Designing a nanobody against a bacterial KTSC domain-containing protein

Target sequence: MIMQPVASSNLVSVGYDDSVNTLYIQFRNGTYKYYNVPNNVYRGLLNAPSKGRYHDAFIKNRYQYSRA

Starting nanobody, numbered sequentially along the chain: QVQLVESGGGLVQAGGSLRLSCAASGRYFELYAVGWFRQAPGKEREIVGAIIGGSGRTYYADSVRGRVTISRDYAQNTVYLQMNSLKPEDTAVYYCAAGPGFDRRGRVRESEFDYWGQGTQVTVSS

Predicted complex (target, then binder):
Amino acid sequence: MIMQPVASSNLVSVGYDDSVNTLYIQFRNGTYKYYNVPNNVYRGLLNAPSKGRYHDAFIKNRYQYSRA
Amino acid sequence: QVQLVESGGGLVQAGGSLRLSCAASGRYFELYAVGWFRQAPGKEREIVGAIIGGSGRTYYADSVRGRVTISRDYAQNTVYLQMNSLKPEDTAVYYCAAGPGFDRRGRVRESEFDYWGQGTQVTVSS
Repeated sequence: MIMQPVASSNLVSVGYDDSVNTLYIQFRNGTYKYYNVPNNVYRGLLNAPSKGRYHDAFIKNRYQYSRA
Repeated sequence: QVQLVESGGGLVQAGGSLRLSCAASGRYFELYAVGWFRQAPGKEREIVGAIIGGSGRTYYADSVRGRVTISRDYAQNTVYLQMNSLKPEDTAVYYCAAGPGFDRRGRVRESEFDYWGQGTQVTVSS
């Protein structure tokens, strides 16, 4: 699994582990794992014009998470 | 928290054109991928095409390739399906659907879409 740098005010990089459906988001203050995230949500994040707004809309408060 | 309403369906002669509209309400609609699906009598519902949020990249099913165009008006929160060179086999109920995204490498699936409109009937006469 490889973290991809992204252009965002809040997100630094993102990654996805298909084998366990886990999304990794590196923020400026740390990296978080989001569990049970479907692949199409990760693909949506990659293609979003604003990754921060996408996180708000589709990821934040929708998936269990922990600090990586 | 997205509501979708299709419009623009109706009766059209073979060879004709029709534009369907999918009007949306709800927060963050510009971030949603929108798909158009159709279901003819006695058949399974099938993908027609889809447009991803942001970039506006599109996917079209082989059965309609070259005959349809999906476009998006962010100011009006509306997605359009322009259909040209219509054939009797295009007769179906057409649905728009919205979801977080889709994988362009694979087949676009209904399970990738969370919110669905009520559908609009398109009838193509010979």

Every structure and binding outcome here is a computational prediction, not a measurement.

Trial 1. Q: Binder Tyr32 in CDR1 rests against target Phe58, while Gly53, Ser55 and Arg57 in CDR2 graze target Asn47. What does Y32K/G53M/S55Y/R57T do? A: Predicted binding is far weaker, and the starting design remains the parent. The variant cannot be placed reliably on the target. Losing an aromatic partner for Phe58 may matter, as may crowding near Asn47.

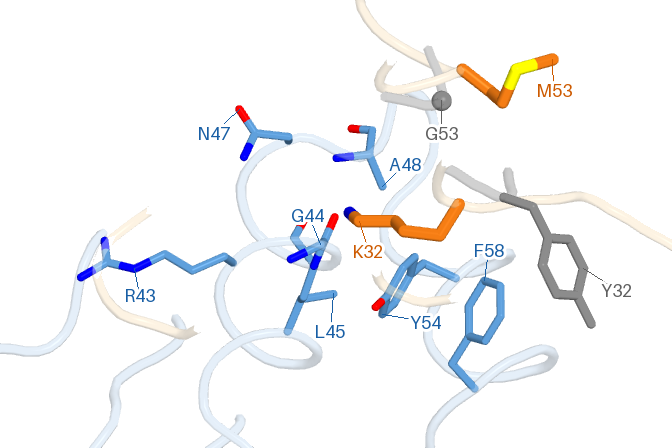
Y32K and G53M overlaid on the parent's pose near target Asn47 and Phe58, with old side chains gray, new ones orange and target residues blue. Dashes in these pictures mark polar contacts in a single prediction; the text follows the consensus of the predictions, so the two can differ.

Trial 2. Q: What happens with Y32R/G54Q/S55V/Y115H, which replaces the binder's tyrosine against target Phe58 and residues that brush target Pro49, Asn47 and Arg62, respectively? A: It is predicted to diminish binding sharply, so the parent stays. No dependable pose emerges. A charged side chain again faces the hydrophobic Phe58, though the other mutations could share the blame.

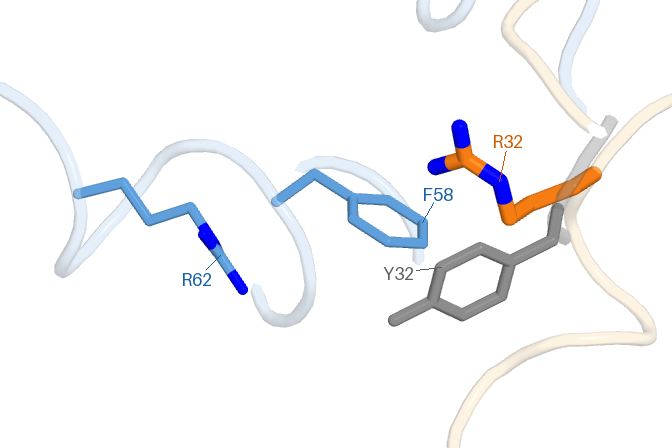
Y32R with target Phe58 and Arg62.

Trial 3. Q: Binder Leu31 lies against target Pro49, Arg53 and Phe58. In CDR3, Gly99 has no steady contact and Asp103 skims target Asn39 and Arg43. How does L31A/G99P/D103I fare? A: It is far inferior by the score and is dropped. Its placement is uncertain. Alanine probably underfills the space leucine occupies, and proline may distort CDR3.

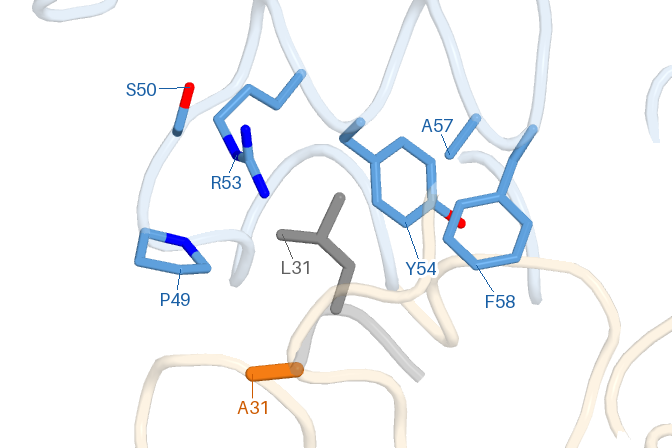
L31A overlaid on the parent's pose, with target Pro49, Arg53, Tyr54 and Phe58.

Trial 4. Q: What comes of Y32S/Y115K, which changes two binder tyrosines, one against target Phe58 and one just reaching target Arg62? A: Predicted binding is much weaker, with no reliable pose, and the parent stands. Serine is uncharged, so the loss of the ring at 32 may matter in itself. Lysine at 115 might also be repelled by Arg62.

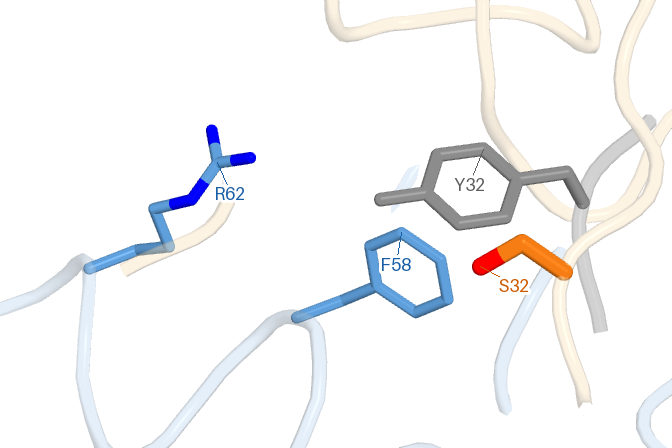
Y32S with target Phe58 and Arg62.

Trial 5. Q: Binder Phe102 lightly touches target Asn40 and Arg43, and binder Tyr115 lightly touches target Arg62. What is the effect of F102M/Y115R? A: The pair is predicted to diminish binding greatly and is discarded. The pose becomes uncertain, which such faint contacts do not explain. These aromatic residues may help to shape CDR3.

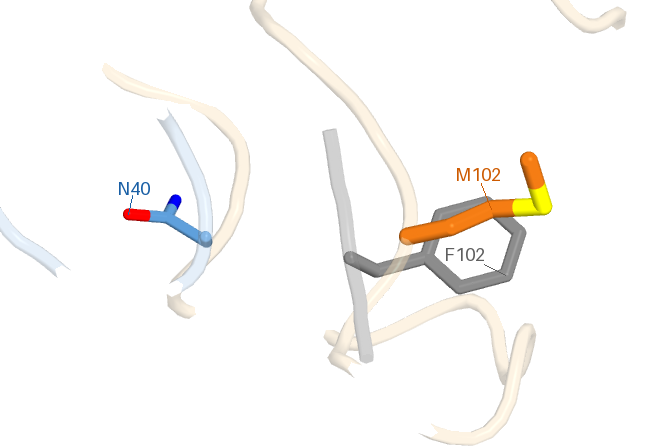
F102M with target Asn40.

Trial 6. Q: Binder Val34 has no steady contact, Ile52 leans on target Asn47, Arg105 sits near the like-charged target Arg43, and Asp114 grazes target Arg62. What does V34M/I52T/R105E/D114Q do? A: Predicted binding is about the same, and the parent is kept. Binder Thr52 only brushes Asn47, Gln114 still grazes Arg62, and neither Met34 nor Glu105 holds a contact. Relief of the repulsion may offset the lost packing, or both may be minor.

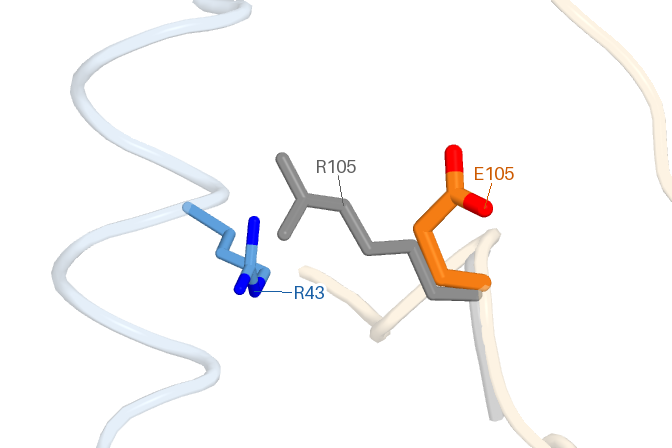
R105E with target Arg43.

Trial 7. Q: Binder Tyr28 rests on target Arg53 and Ala57, Gly101 hydrogen-bonds through its backbone to target Asn40, and Asp114 skims target Arg62. How does Y28H/G101A/D114Y compare? A: It is inferior by the score and is set aside. No trustworthy pose is found. Histidine offers less packing surface than tyrosine, and even a methyl group at 101 may hinder the backbone's approach to Asn40.

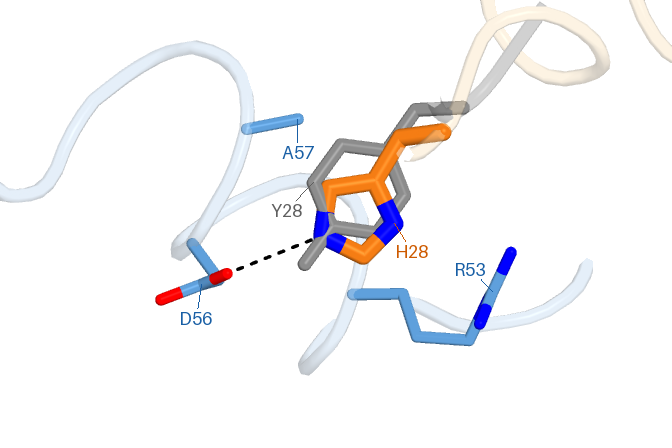
Y28H with target Arg53, Asp56 and Ala57.

Trial 8. Q: Binder Glu30 forms a salt bridge with target Arg53. Ile52 leans on target Asn47, Gly53 grazes it, and Asp103 grazes target Asn39 and Arg43. What follows from E30D/I52Q/G53P/D103M? A: Predicted binding is far stronger, and this becomes the parent. Binder Asp30 keeps the salt bridge, Gln52 lies against Asn47, Pro53 meets Asn47 and target Ala48, and Met103 covers Asn39 and target Asn40. Binder Ser55 gains hydrogen bonds to Asn47. Binder Tyr28 leaves target Ala57, and binder Arg105 no longer sits close to Arg43. A closer fit of both CDR2 and CDR3 is a plausible cause, but no single mutation can be credited.

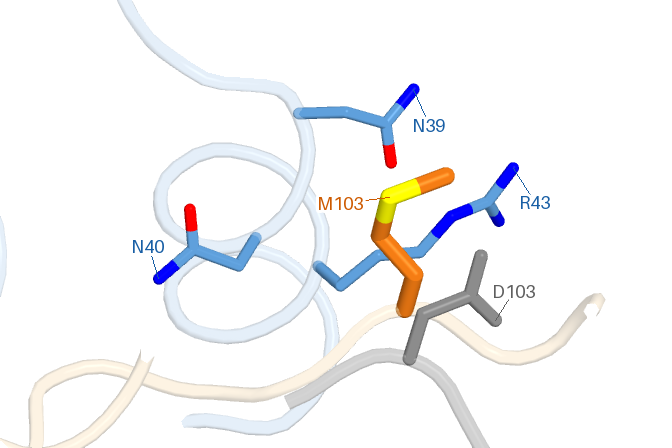
D103M with target Asn39, Asn40 and Arg43.

Trial 9. Q: Binder Arg57 brushes target Asn47. Pro100 nestles against target Val41 and Phe58, and the backbone at 100 and 101 hydrogen-bonds to target Tyr54 and Asn40, respectively. What does R57N/P100V/G101K do? A: It is predicted to diminish binding heavily, leaving the parent in place. The binder has no settled position. The rigid proline and compact glycine probably shape a turn that presents both hydrogen bonds.

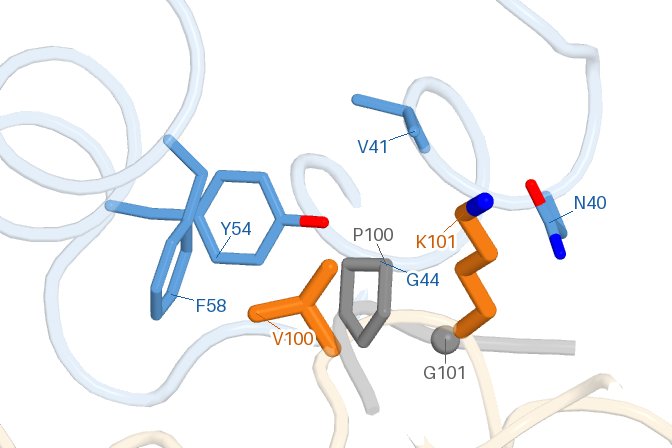
P100V and G101K with target Asn40, Val41, Tyr54 and Phe58.

Trial 10. Q: Binder Gln52, Pro53 and Ser55 gather around target Asn47, and Met103 covers target Asn39 and Asn40. What is the result of Q52N/P53A/S55E/M103D? A: Predicted binding is weaker, so the parent holds. The pose shifts, and all three new CDR2 residues lose steady contact. Binder Asp103 gains a salt bridge with target Arg43, and binder Tyr28 reaches target Asp56 and Ala57, but these gains apparently cannot make up for the losses.

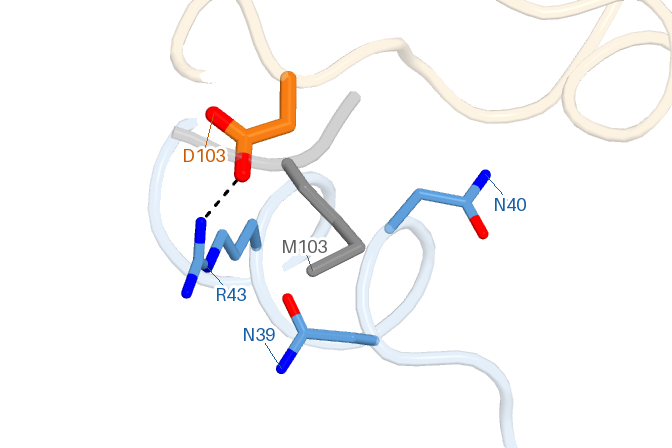
M103D with target Asn39, Asn40 and Arg43.

Trial 11. Q: Binder Tyr28 now grazes target Arg53, Gly54 skims target Asn47 to Pro49, and Ser55 and Gly101 hydrogen-bond to target Asn47 and Asn40, respectively. How does Y28W/G54L/S55N/G101F fare? A: By the score it is far inferior, and it is not kept. The pose is unresolved. All four residues grow, and bulk may be especially awkward where glycines lay close to the target.

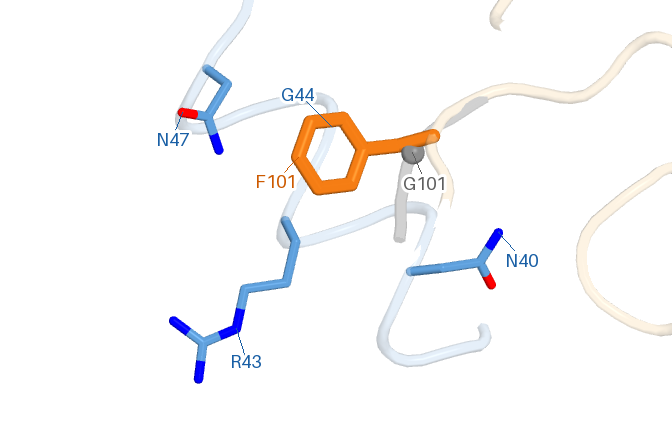
G101F with target Asn40, Arg43, Gly44 and Asn47.

Trial 12. Q: Binder Asp30 pairs with target Arg53, Tyr32 rests on target Phe58, Gly101 bonds to target Asn40, and Arg104 has no steady partner. What does D30S/Y32R/G101S/R104Y bring? A: Predicted binding is much weaker, and the parent is unchanged. No reliable complex emerges. Three contact positions change together, and the loss of the acid facing Arg53 is one of several likely costs.

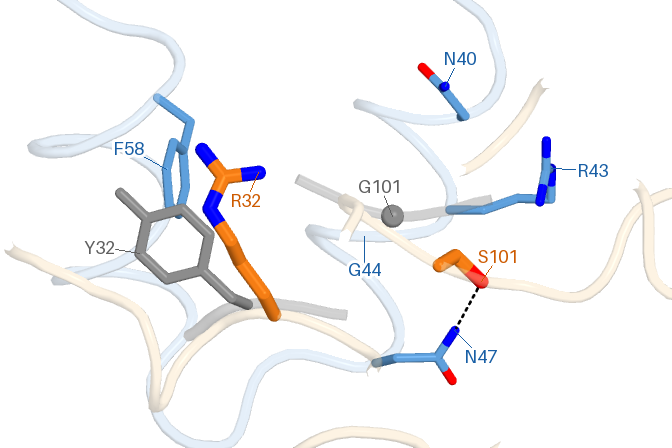
G101S and Y32R with target Asn40, Gly44 and Phe58.

Trial 13. Q: Binder Leu31 now sits against target Pro49, Arg53 and Tyr54, and Glu112 in CDR3 against target Asn40. What happens with L31V/E112Y? A: The pair is predicted to boost binding and becomes the parent. Binder Val31 keeps those contacts and adds target Phe58, while Tyr112 lies against Asn40. Binder Tyr28 hydrogen-bonds to target Asp56 and binder Pro100 gains packing with Tyr54, although CDR2 loses several contacts with target Asn47. Valine preserves the hydrophobic character at 31, and a ring may cover Asn40 better than glutamate does, but their effects cannot be separated.

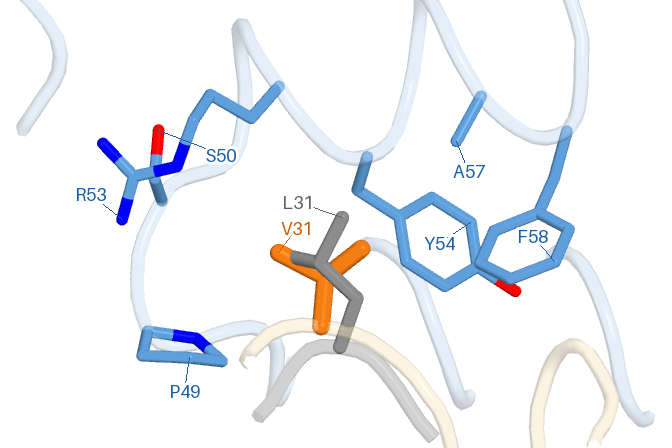
L31V with target Pro49, Arg53, Tyr54 and Phe58.

Trial 14. Q: Binder Val31 touches target Pro49, Arg53, Tyr54 and Phe58, while Ala33 and Arg104 have no steady contacts. What does V31L/A33S/R104V do? A: Predicted binding is stronger, making this the parent. The restored binder Leu31 meets Pro49, Arg53 and Phe58, Ser33 makes no steady contact, and Val104 settles against target Asn39 and Asn40. Binder Gln52 gains a hydrogen bond to target Asn47, Tyr28 trades packing with target Asp56 for target Ala57, and Met103 loses contact with Asn40 and target Arg43. The new packing at 104 may contribute, and the return to leucine suggests that valine at 31 was not essential to the previous gain.

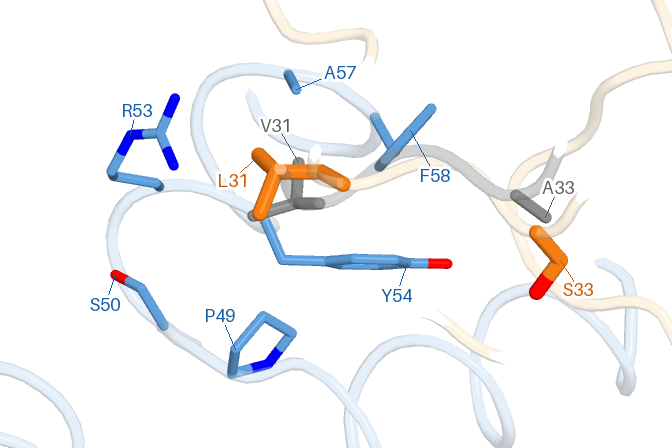
V31L and A33S with target Pro49, Arg53, Tyr54 and Phe58.

Trial 15. Q: Binder Tyr28 rests on target Ala57, Asp30 pairs with target Arg53, Leu31 lies among target Pro49, Arg53 and Phe58, and Gly54 brushes Pro49. How does Y28R/D30G/L31T/G54Y compare? A: It is far inferior by the score and is dropped. Its position is uncertain. CDR1 loses an acid and gains a positive charge near Arg53, probably a poor match, while threonine makes position 31 more polar.

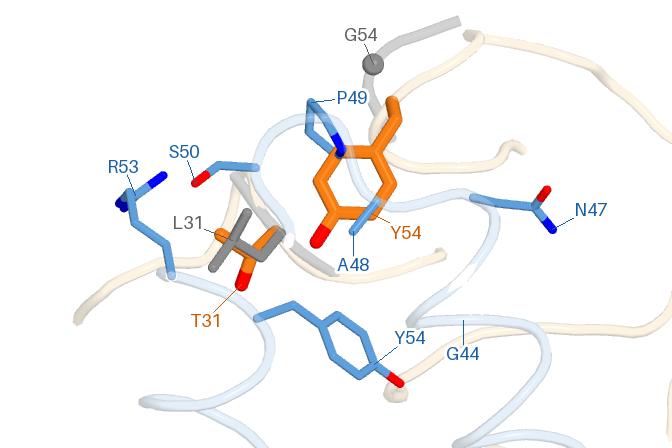
L31T and G54Y overlaid on the parent's pose, with target Asn47, Pro49, Arg53 and Tyr54.

Trial 16. Q: What comes of Y32R/G54N, given that binder Tyr32 lies against target Phe58 and binder Gly54 just reaches target Pro49? A: It is predicted to diminish binding markedly, so the parent stays. Binder Arg32 still touches Phe58 and Asn54 presses on Pro49, but binder Gln52 loses target Asn47 and binder Pro53 loses Pro49. A side chain at 54 may push CDR2 away, and arginine may be a poorer partner for Phe58 despite touching it.

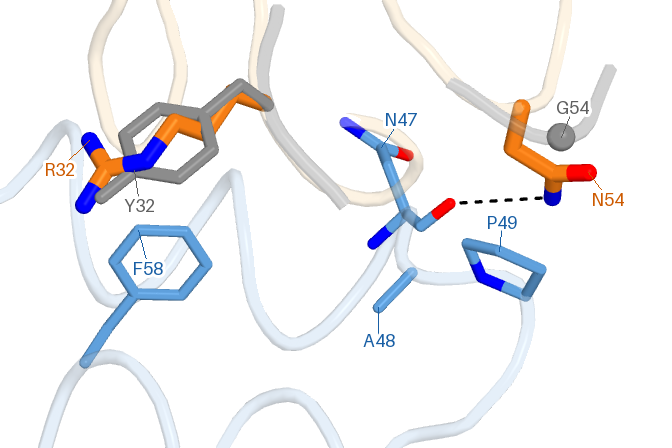
Y32R and G54N with target Asn47, Ala48, Pro49 and Phe58.

Trial 17. Q: Binder Asp30 bridges to target Arg53, Val104 touches target Asn39 and Asn40, and Tyr112 also meets Asn40. What is the effect of D30A/V104H/Y112L? A: Predicted binding is far weaker, and the variant is discarded. It has no dependable pose. Alanine cannot form the salt bridge, and both CDR3 mutations may disturb the fit around Asn40.

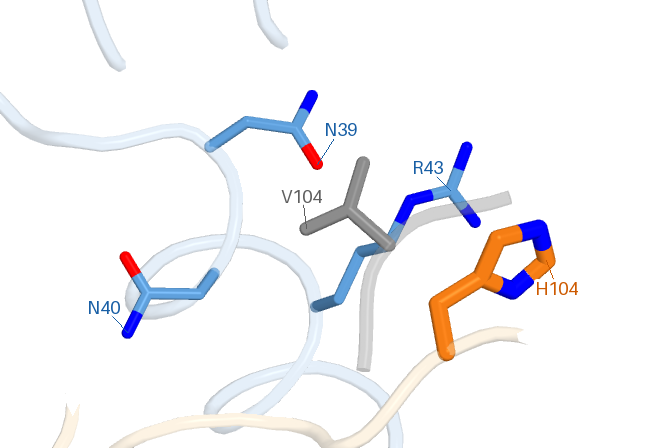
V104H with target Asn39, Asn40 and Arg43.

Trial 18. Q: Binder Leu31 and Pro100 both contact target Phe58, and the backbone at 100 and 101 bonds to target Tyr54 and Asn40. How does L31T/P100F/G101L fare? A: By the score it is far inferior, and the parent remains. The binder cannot be positioned with confidence. Two bulky residues probably overfill the space at the CDR3 turn, and threonine offers less hydrophobic surface at 31.

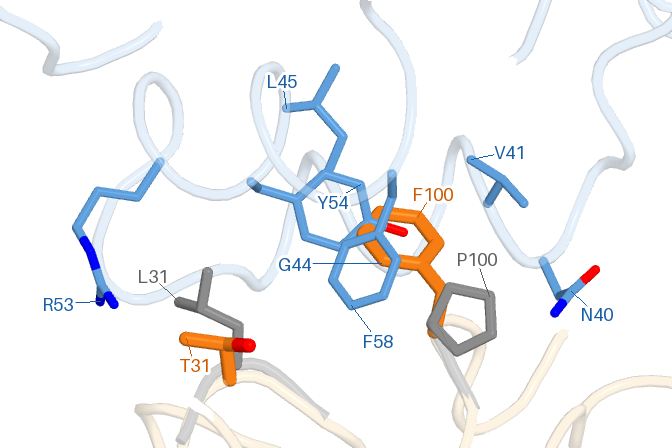
P100F and L31T overlaid on the parent's pose, with target Asn40, Val41, Arg53, Tyr54 and Phe58.

The best design overall comes from trial 14 and carries E30D/A33S/I52Q/G53P/D103M/R104V/E112Y. Its predicted binding is far stronger than that of the starting design, and its interface is modelled with confidence.

Final sequence: QVQLVESGGGLVQAGGSLRLSCAASGRYFDLYSVGWFRQAPGKEREIVGAIQPGSGRTYYADSVRGRVTISRDYAQNTVYLQMNSLKPEDTAVYYCAAGPGFMVRGRVRESYFDYWGQGTQVTVSS

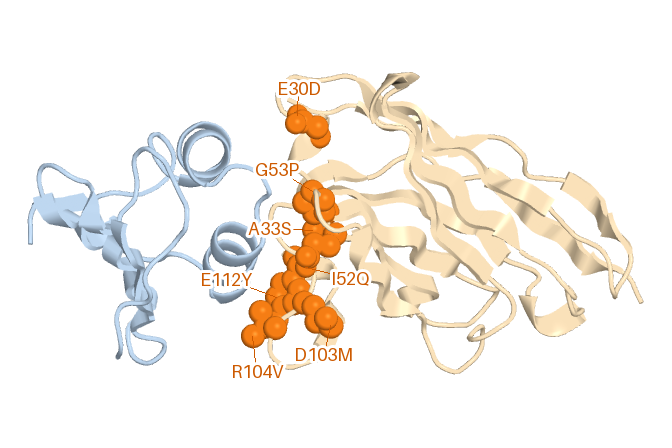
The final complex, with the target pale blue, the binder pale orange and side chains that differ from the start as orange spheres.

What does this target want from a binder? The predictions favor hydrophobic cover for target Phe58 and its neighbors on this mostly helical face: leucine or valine at binder position 31, tyrosine at 32 and proline at 100. Binder Tyr28 rests on target Ala57, and an acid at 30 pairs with target Arg53. Glycine at 101 appears to let the CDR3 backbone reach target Asn40, while the backbone at 100 bonds to target Tyr54.

Around this core, the favored design has binder Gln52 hydrogen-bonding to target Asn47, Pro53 against target Pro49, and the uncharged Val104 and Tyr112 against target Asn40. Binder Arg105 ends in a salt bridge with target Asp18, though its value is untested.

The predictions disfavor replacing binder Tyr32 or Pro100, adding side chains at Gly54 or Gly101, removing the acid at 30, and putting alanine or threonine at 31. Variants that replace Tyr28 or Tyr115 also fare poorly. Every trial combines mutations, so these are recurring patterns rather than isolated effects.